Building on an acidic helical face: a minibinder against a DUF4142 domain protein

The target is a DUF4142 domain-containing protein from Acidobacteriota, and the chosen site is a face made mostly of helices. Its chemical problem is a mixed one. Acidic side chains are scattered across the surface and invite positive charge, but between them lie aromatic and aliphatic patches that need close, greasy contact. A binder has to satisfy the charges without holding itself off the hydrophobic ground. The starting design is a 67-residue minibinder that lays two helices on this face.

Target sequence: MIFLALICAAGPMPGFSATSAGPGQESLDYLTEQEVENVREAQLIDLRVKVFMKIAERRLLRAEDPQAPPANKDEADWGDLPSHSRADLLRQYGRAIEETITNFEEAYDRNPNDERLLKALTTFCEQTAPHLQRLDALRAKITEEATRQVLEQVLDDLKLAYDDARQSEEQFKLEQEQRTKEKKKS

Starting binder sequence: MERGRSKAQIILALALFYRRAFRGAGRERRRRAREAVREFFRAVRKSNDPESYERLFEEYKRKIREV

This is the structural model for those sequences.
């Protein structure tokens, strides 16, 4: 197996053991305390994807506008947006996407027939599609070469993840529709 | 009774394998791997033989590793 150890969704409470994230032992060390709690509470794959996509969205919002206001009451469970350099925010965005993919792998390995896989794929595709445009637009705001390199890698990785997730989502939808039609004919 | 994976399952499985295997790889190497992944998706979708899915999956895992 080329994949790293399966973790997080199987653990009872602490999903952040030394092996909880792939090759980077510190792949979740950037999370705020509230984000850690939100990840811990989301144990089903579709819920975990929503949480990690929110974590990614929060980094993108701050990368787009360093002066963005803190969360209002609609964001009560999330706390203030993280404050880091634009390069670090983009790196954290990429790490959140990679952790989302790791969670897909773990959910698939536990149960390839998990009915929540389609819901999770749909959420991922719906949320990453606008991120592609927003990250592309962010290119015009970046003049530092190191930050530009981070942005380009994040964009390339997200495009691939999005395209692959769309292919999977479309095939899962087709197969679900086919099974529904077969049941009604019997 | 145990059965082989569906098209949807095998497509997702290879996408997950590719993403993990090429995390951190250089831009050109990832581009070549992506072409192999797309070729796999097309081959699986066109197949009418469920037994072929696992053979294609193992074939394309090897192709991707060799990129």
């Amino acid at each position: 197996m080329i994949f790293l150890a399966l973790i997080c969704a199987a653990g009872p409470m602490p999903g952040f053991s030394a092996t909880s994230a792939g090759p980077g032992q510190e792949s979740l060390d950037y999370l705020t305390e509230q984000e850690v709690e939100n990840v811990r509470e989301a144990q089903l794959i579709d819920l975990r994807v929503k949480v990690f996509m929110k974590i990614a969205e929060r980094r993108l919002l701050r990368a787009e506008d360093p002066q963005a206001p803190p969360a209002n009451k609609d964001e009560a469970d999330w706390g203030d947006l993280p404050s880091h350099s634009r390069a670090d925010l983009l790196r954290q965005y990429g790490r959140a996407i990679e952790e989302t993919i790791t969670n897909f792998e773990e959910a698939y390995d536990r149960n390839p027939n998990d009915e929540r896989l389609l819901k999770a794929l749909t959420t991922f595709c719906e949320q990453t599609a606008p991120h592609l445009q927003r990250l592309d637009a962010l290119r015009a705001k970046i003049t530092e070469e190191a930050t530009r390199q981070v942005l380009e890698q994040v964009l390339d990785d997200l495009k691939l993840a999005y395209d692959d997730a769309r292919q999977s989502e479309e095939q899962f939808k087709l197969e679900q529709e086919q099974r529904t039609k077969e049941k009604k004919k019997s | 009774m145990e059965r082989g994976r569906s098209k949807a399952q095998i497509i997702l499985a290879l996408a997950l394998f590719y993403r993990r295997a090429f995390r951190g790889a250089g831009r050109e190497r990832r581009r070549r791997a992506r072409e192999a992944v797309r070729e796999f998706f097309r081959a699986v979708r066109k197949s009418n033989d469920p037994e072929s899915y696992e053979r294609l999956f193992e074939e394309y895992k090897r192709k991707i590793r060799e990129v």

Everything below, structures and effects alike, is computed by a structure prediction model, not measured, and real binding may differ.

On the target, the acids include Glu98, Glu105, Asp109, Asp157, Asp164, Glu170 and Glu175, while Phe104, Tyr108, Leu160 and Phe172 supply much of the hydrophobic surface. In the starting model, binder helix 1 places Leu12 on Tyr108, Ser168 and Phe172, and Leu16 on Phe104, Glu105 and Tyr108. Binder arginines pair with the acids around them: Arg19 with Glu98, Arg20 with Glu105, and Arg30, in helix 2, with Asp157. This design is the first template.

Flag on p.Lys7Leu: a possible no-op for affinity, by prediction. Binder residue 7 sits near the start of helix 1. Lysine there lies against target Gln171, and its backbone hydrogen-bonds to Glu175. Leucine keeps both contacts in the model. The lysine's charge has no salt bridge to lose, which probably explains why so little changes. The template stays as it was.

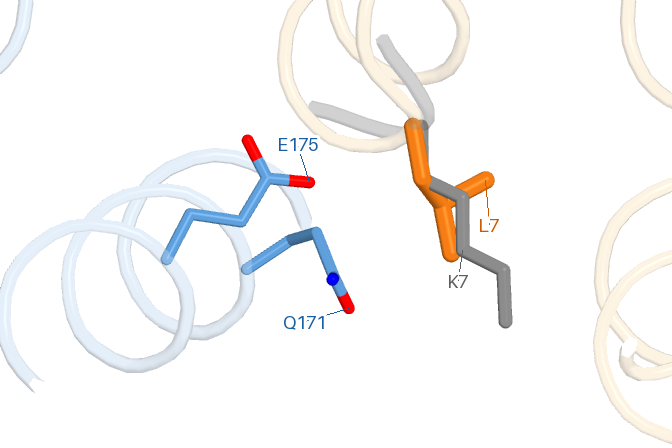
Close-up of p.Lys7Leu, with the old side chain in gray, the new one in orange and target residues Gln171 and Glu175 in blue. Dashes in these pictures mark polar contacts in a single prediction; the text goes by what most predictions agree on, which may be fewer bonds.

The substitution p.Arg20Lys in the binder, when compared with the template, produces tighter predicted binding. Position 20 is toward the end of helix 1. The arginine both packs against target Glu105 and forms a salt bridge with it; the lysine holds the salt bridge but gives up the packing. Lysine preserves the positive charge that an acid calls for, yet these contacts do not show why it should do better than arginine. Lys20 is carried forward into the template.

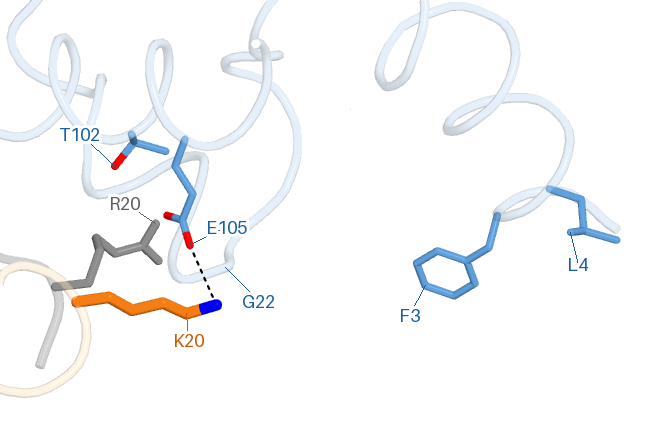
Close-up of p.Arg20Lys, with target residues including Thr102 and Glu105.

Once p.Leu12Ile and p.Phe41Met are both in the sequence, predicted affinity is much lower. Leu12, in the middle of helix 1, packs on target Tyr108, Ser168 and Phe172. Phe41, in helix 2, packs on Gln167. With the pair changed, the model no longer settles on a reliable placement, so there are no new contacts to compare. Isoleucine is as greasy as leucine but differently shaped, and methionine lacks the aromatic ring; either change could plausibly upset the packing, and nothing here separates them. Neither is kept.

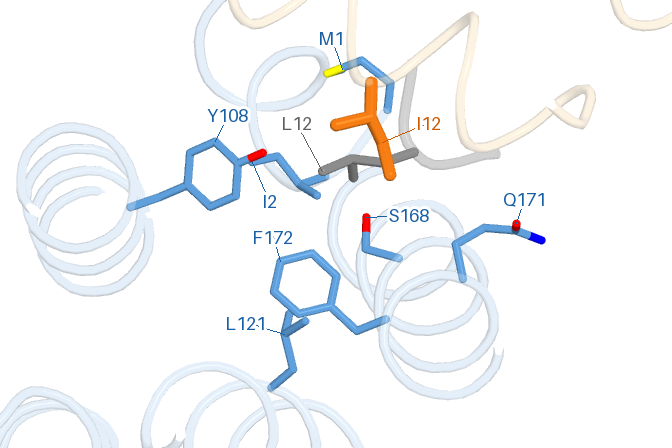
Close-up of p.Leu12Ile, with target residues including Tyr108, Ser168 and Phe172.

Candidate entry: p.Leu12Trp with p.Ala15Tyr, binder against the target, a large predicted regression from the template. Both residues are on helix 1. Leu12 covers the same Tyr108, Ser168 and Phe172 patch, and Ala15 rests against target Asp164. Again the model finds no dependable pose. Both replacements are far larger than the residues they displace, so crowding between the helix and the target is a likely cause, though the two cannot be judged apart. The template is unchanged.

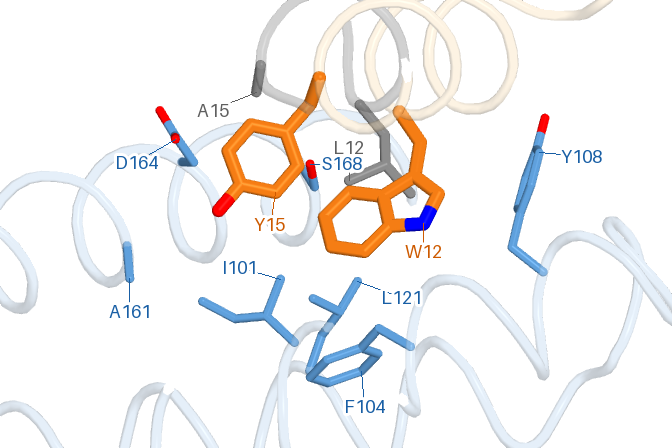
Close-up of p.Leu12Trp and p.Ala15Tyr, with target residues including Tyr108, Asp164 and Ser168.

The variant carrying p.Lys7Leu and p.Leu14Ala is predicted to engage the target less strongly than the template does. Lys7 begins with its contacts to target Gln171 and Glu175, while Leu14, also in helix 1, has no steady contact with the target. In the new model the binder sits differently, and neither Leu7 nor Ala14 touches the target consistently. Leu14 may help hold the binder's own helices together, in which case the smaller alanine would weaken that support. That is only an inference, since the two substitutions arrive together. Both are dropped.

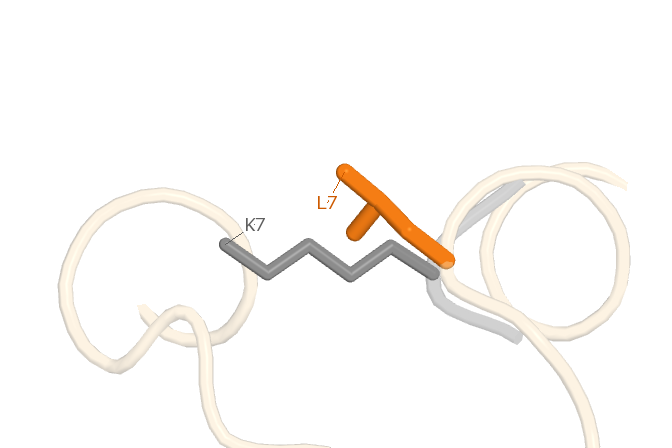
Close-up of p.Lys7Leu, with the old binder laid onto the new pose and no target residue close enough to be drawn.

Summary line: p.Glu2Arg with p.Lys7Pro, and binding to the target. Predicted direction: downward. Glu2 lies in the loop before helix 1 and makes no steady target contact, either as glutamate or as arginine. At position 7, proline still packs on target Gln171 and now on Glu175, but the backbone hydrogen bond to Glu175 is gone. Farther along the helix, Leu16 also loses its packing on Tyr108. Proline restricts backbone hydrogen bonding, which fits the lost bond, although the pairing leaves some doubt about the cause. The template keeps Glu2 and Lys7.

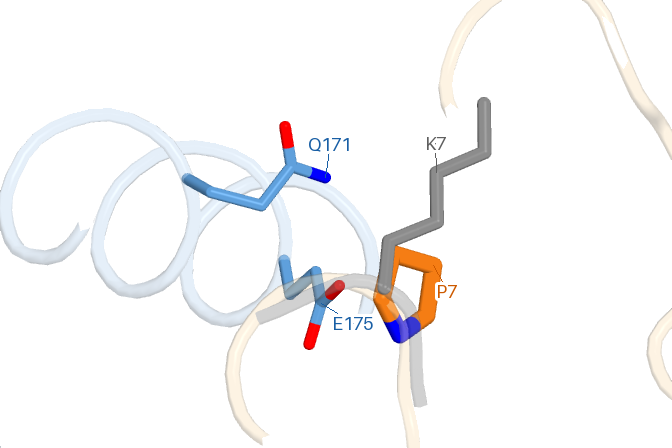
Close-up of p.Lys7Pro, with target residues Gln171 and Glu175.

Flag on p.Ala13Gly with p.Lys20Arg: a possible affinity gain, by prediction. Both positions are in helix 1. Ala13 packs on target Tyr108, and glycine, having no side chain, leaves only a trace of that contact. Lys20 has its salt bridge to Glu105; arginine packs on Glu105 as well and bridges to both Glu105 and Asp109. Elsewhere, binder Leu12 gains contact with Leu121 and Tyr18 gains a hydrogen bond to Asp164, while Gln9 no longer packs on Tyr108. Arginine's broad charged group suits a pair of acids, but the gain belongs to the combination. Gly13 and Arg20 both enter the template.

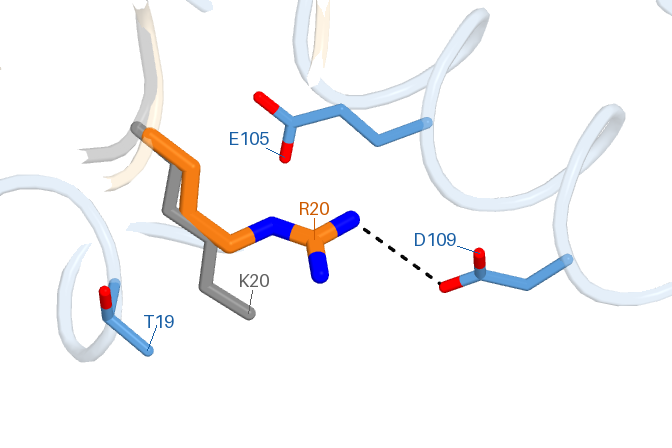
Close-up of p.Lys20Arg, with target residues including Glu105 and Asp109.

The substitution p.Ala21Ile in the binder, when compared with the template, produces roughly equivalent predicted binding. Residue 21 is near the end of helix 1 and has no steady contact with the target, before or after. The one noted difference is next door, where Arg20 stops packing on Glu105. A larger greasy side chain that meets nothing on the target has little to offer, which is consistent with the small effect. Ala21 remains.

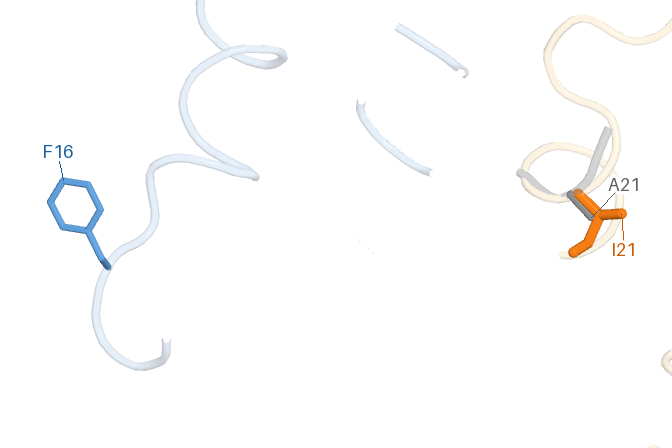
Close-up of p.Ala21Ile, with target residue Phe16.

Once p.Ala8Leu is in the sequence, predicted affinity is far lower. Ala8 is in the first turns of helix 1, where it packs on target Gln171 and Phe172 and its backbone hydrogen-bonds to Glu175. With leucine, the model gives no trustworthy pose. This substitution stands alone, so the predicted loss can be assigned to it. The likely reason is size: alanine already lies against the target, and a longer side chain may not fit. Ala8 is retained.

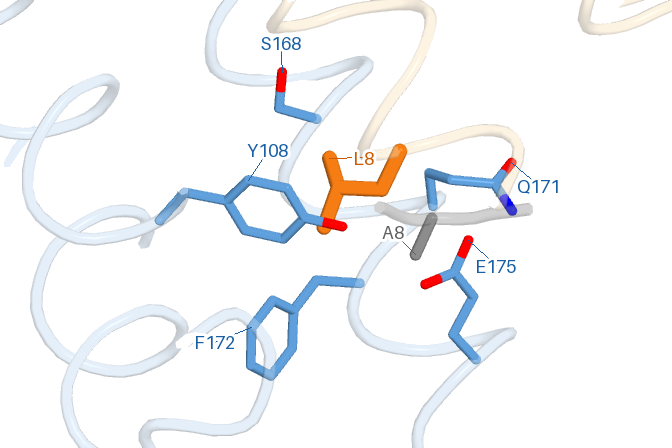
Close-up of p.Ala8Leu, with target residues including Gln171, Phe172 and Glu175.

Candidate entry: p.Ala21Thr with p.Phe41Tyr, binder against the target, a predicted improvement on the template. Thr21 touches the target no more than Ala21 does. In helix 2, Phe41 packs on target Gln167; tyrosine keeps that packing and adds a hydrogen bond to Asp164. Ile11 now packs on Gln167 and Ser168, and Arg45 forms a salt bridge with Glu170. In exchange, Tyr18 gives up its contacts with Asp164, and Arg34 its salt bridge with Asp163. Tyrosine's polar hydroxyl suits a site beside an acid, so it is the likelier contributor, but the two are not tested separately. Both become part of the template.

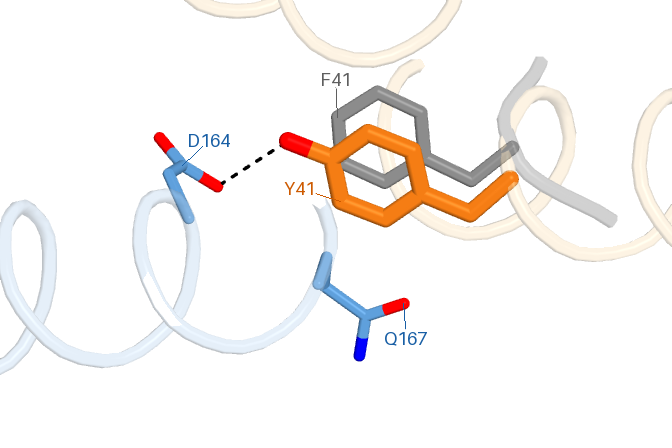
Close-up of p.Phe41Tyr, with target residues Asp164 and Gln167.

The p.Ser6Thr variant of the binder is predicted to engage the target about as strongly as the template does. Ser6 is in the loop just ahead of helix 1 and hydrogen-bonds to target Glu175. Threonine makes the same bond. Both side chains carry a hydroxyl, which probably accounts for the near-equal result. Serine stays.

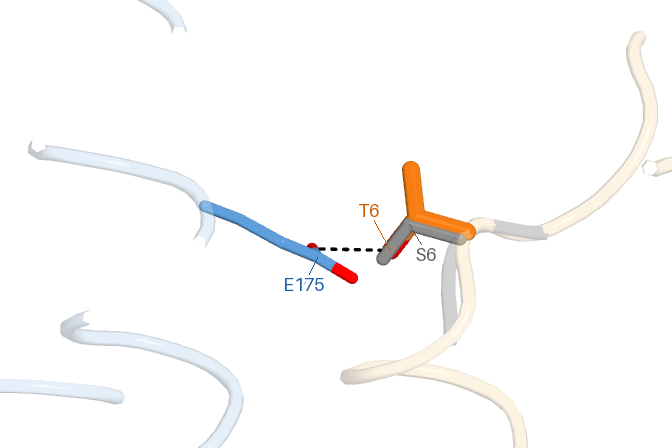
Close-up of p.Ser6Thr, with target residue Glu175.

Summary line: p.Lys7Leu, now tried in the updated template, and binding to the target. Predicted direction: downward. Leu7 still packs on target Gln171 and keeps its backbone bond to Glu175, just as in the starting design. The differences are remote: Gln9 loses its packing on Phe172, and Arg45 loses its salt bridge to Glu170 and a hydrogen bond to the backbone of Gln167. The contacts at position 7 do not explain the drop, which suggests that the effect of this substitution depends on the rest of the binder. Lysine is kept.

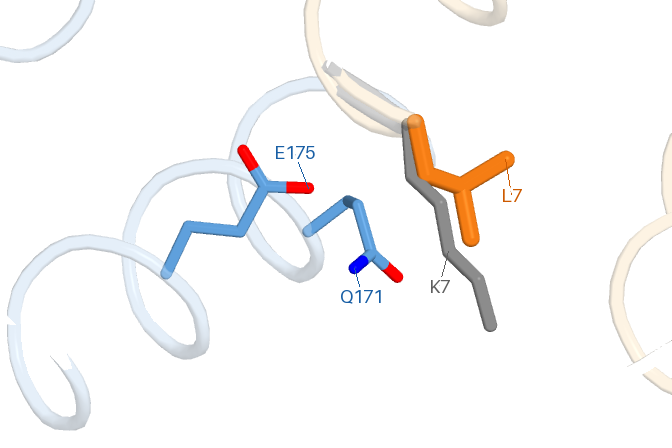
Close-up of p.Lys7Leu, with target residues Gln171 and Glu175.

Flag on p.Arg5Leu with p.Arg38Glu: a possible near no-op for affinity, by prediction. Arg5, in the leading loop, hydrogen-bonds to target Tyr108; leucine packs on Pro112 instead. Arg38, in helix 2, has a salt bridge to Asp163, whereas glutamate puts a like charge close to Asp164. Leu12 gains contact with Leu117, and Arg45 loses its bridge to Glu170. Swapping a salt bridge for likely repulsion would ordinarily be expected to hurt, and the contacts do not make clear why the predicted cost is so small. The template keeps both arginines.

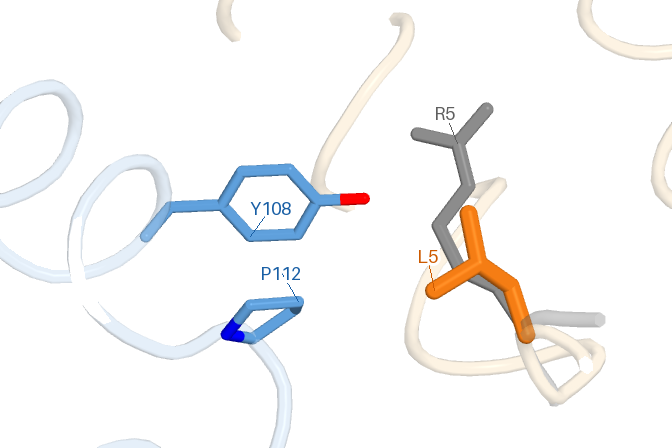
Close-up of p.Arg5Leu, with target residues Tyr108 and Pro112.

On its own, p.Arg5Leu in the binder, when compared with the template, produces about equivalent predicted binding. The exchange is the same: the hydrogen bond to target Tyr108 goes, packing on Pro112 appears, and Leu12 again reaches Leu117. A greasy contact seems to stand in for a polar one. This time Arg45 keeps its bridge to Glu170, so that loss goes with the version that also carries Glu38. Arg5 stays.

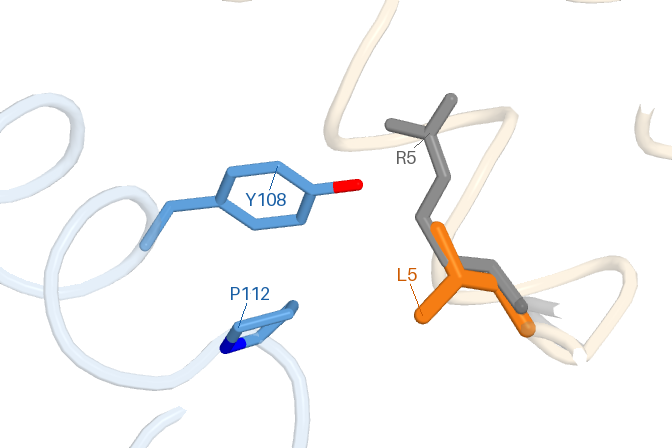
Close-up of p.Arg5Leu, with target residues Tyr108 and Pro112.

Once p.Ile11Leu is in the sequence, predicted affinity is about unchanged. Ile11, in helix 1, packs on target Gln167, Ser168 and Gln171; leucine keeps the two glutamines but not Ser168. Tyr41 gains packing on Asp164, while Arg45 loses its contacts with Gln167 and Glu170. Isoleucine and leucine are equally greasy and similar in size, which fits the small effect. Isoleucine remains.

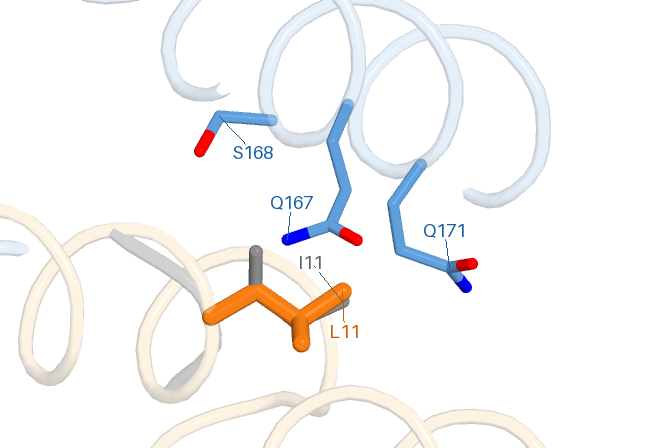
Close-up of p.Ile11Leu, with target residues Gln167, Ser168 and Gln171.

The best design overall is therefore the template formed when Thr21 and Tyr41 join Gly13. It differs from the start at those three positions, since residue 20 is arginine once more, and its predicted binding is far better than the starting design's.

Final binder sequence: MERGRSKAQIILGLALFYRRTFRGAGRERRRRAREAVREFYRAVRKSNDPESYERLFEEYKRKIREV

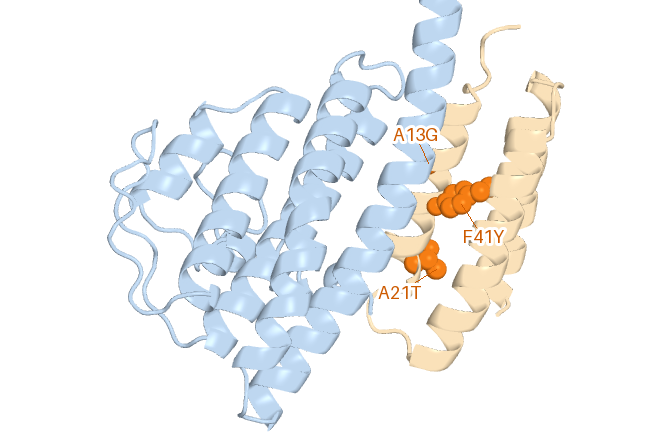
The whole final complex, with the target in pale blue, the binder in pale orange and the side chains that differ from the start as orange spheres.

For this target, the predictions favor a binder whose first helix lies close and whose charges are positive. Position 8 wants a small residue: alanine works, and leucine alone is predicted to be very costly. Position 12 appears to want leucine against Tyr108, Ser168 and Phe172, though isoleucine and tryptophan were each tried only alongside another change. Position 20 wants positive charge near Glu105 and Asp109; lysine and arginine each appear in an improved design. At position 41, an aromatic ring with a hydroxyl looks well matched to Gln167 and Asp164, with the caveat that it came paired with Thr21. Position 7 is best left as lysine, since leucine ranges from neutral to harmful and proline fares poorly in a pair. Positions 5, 6 and 11 tolerate the similar or greasy replacements tried. Arg19, Arg34 and Arg45 also meet target acids in the final model, but they were never substituted, so their importance is untested. Above all, avoid adding bulk where helix 1 already lies tight against the target.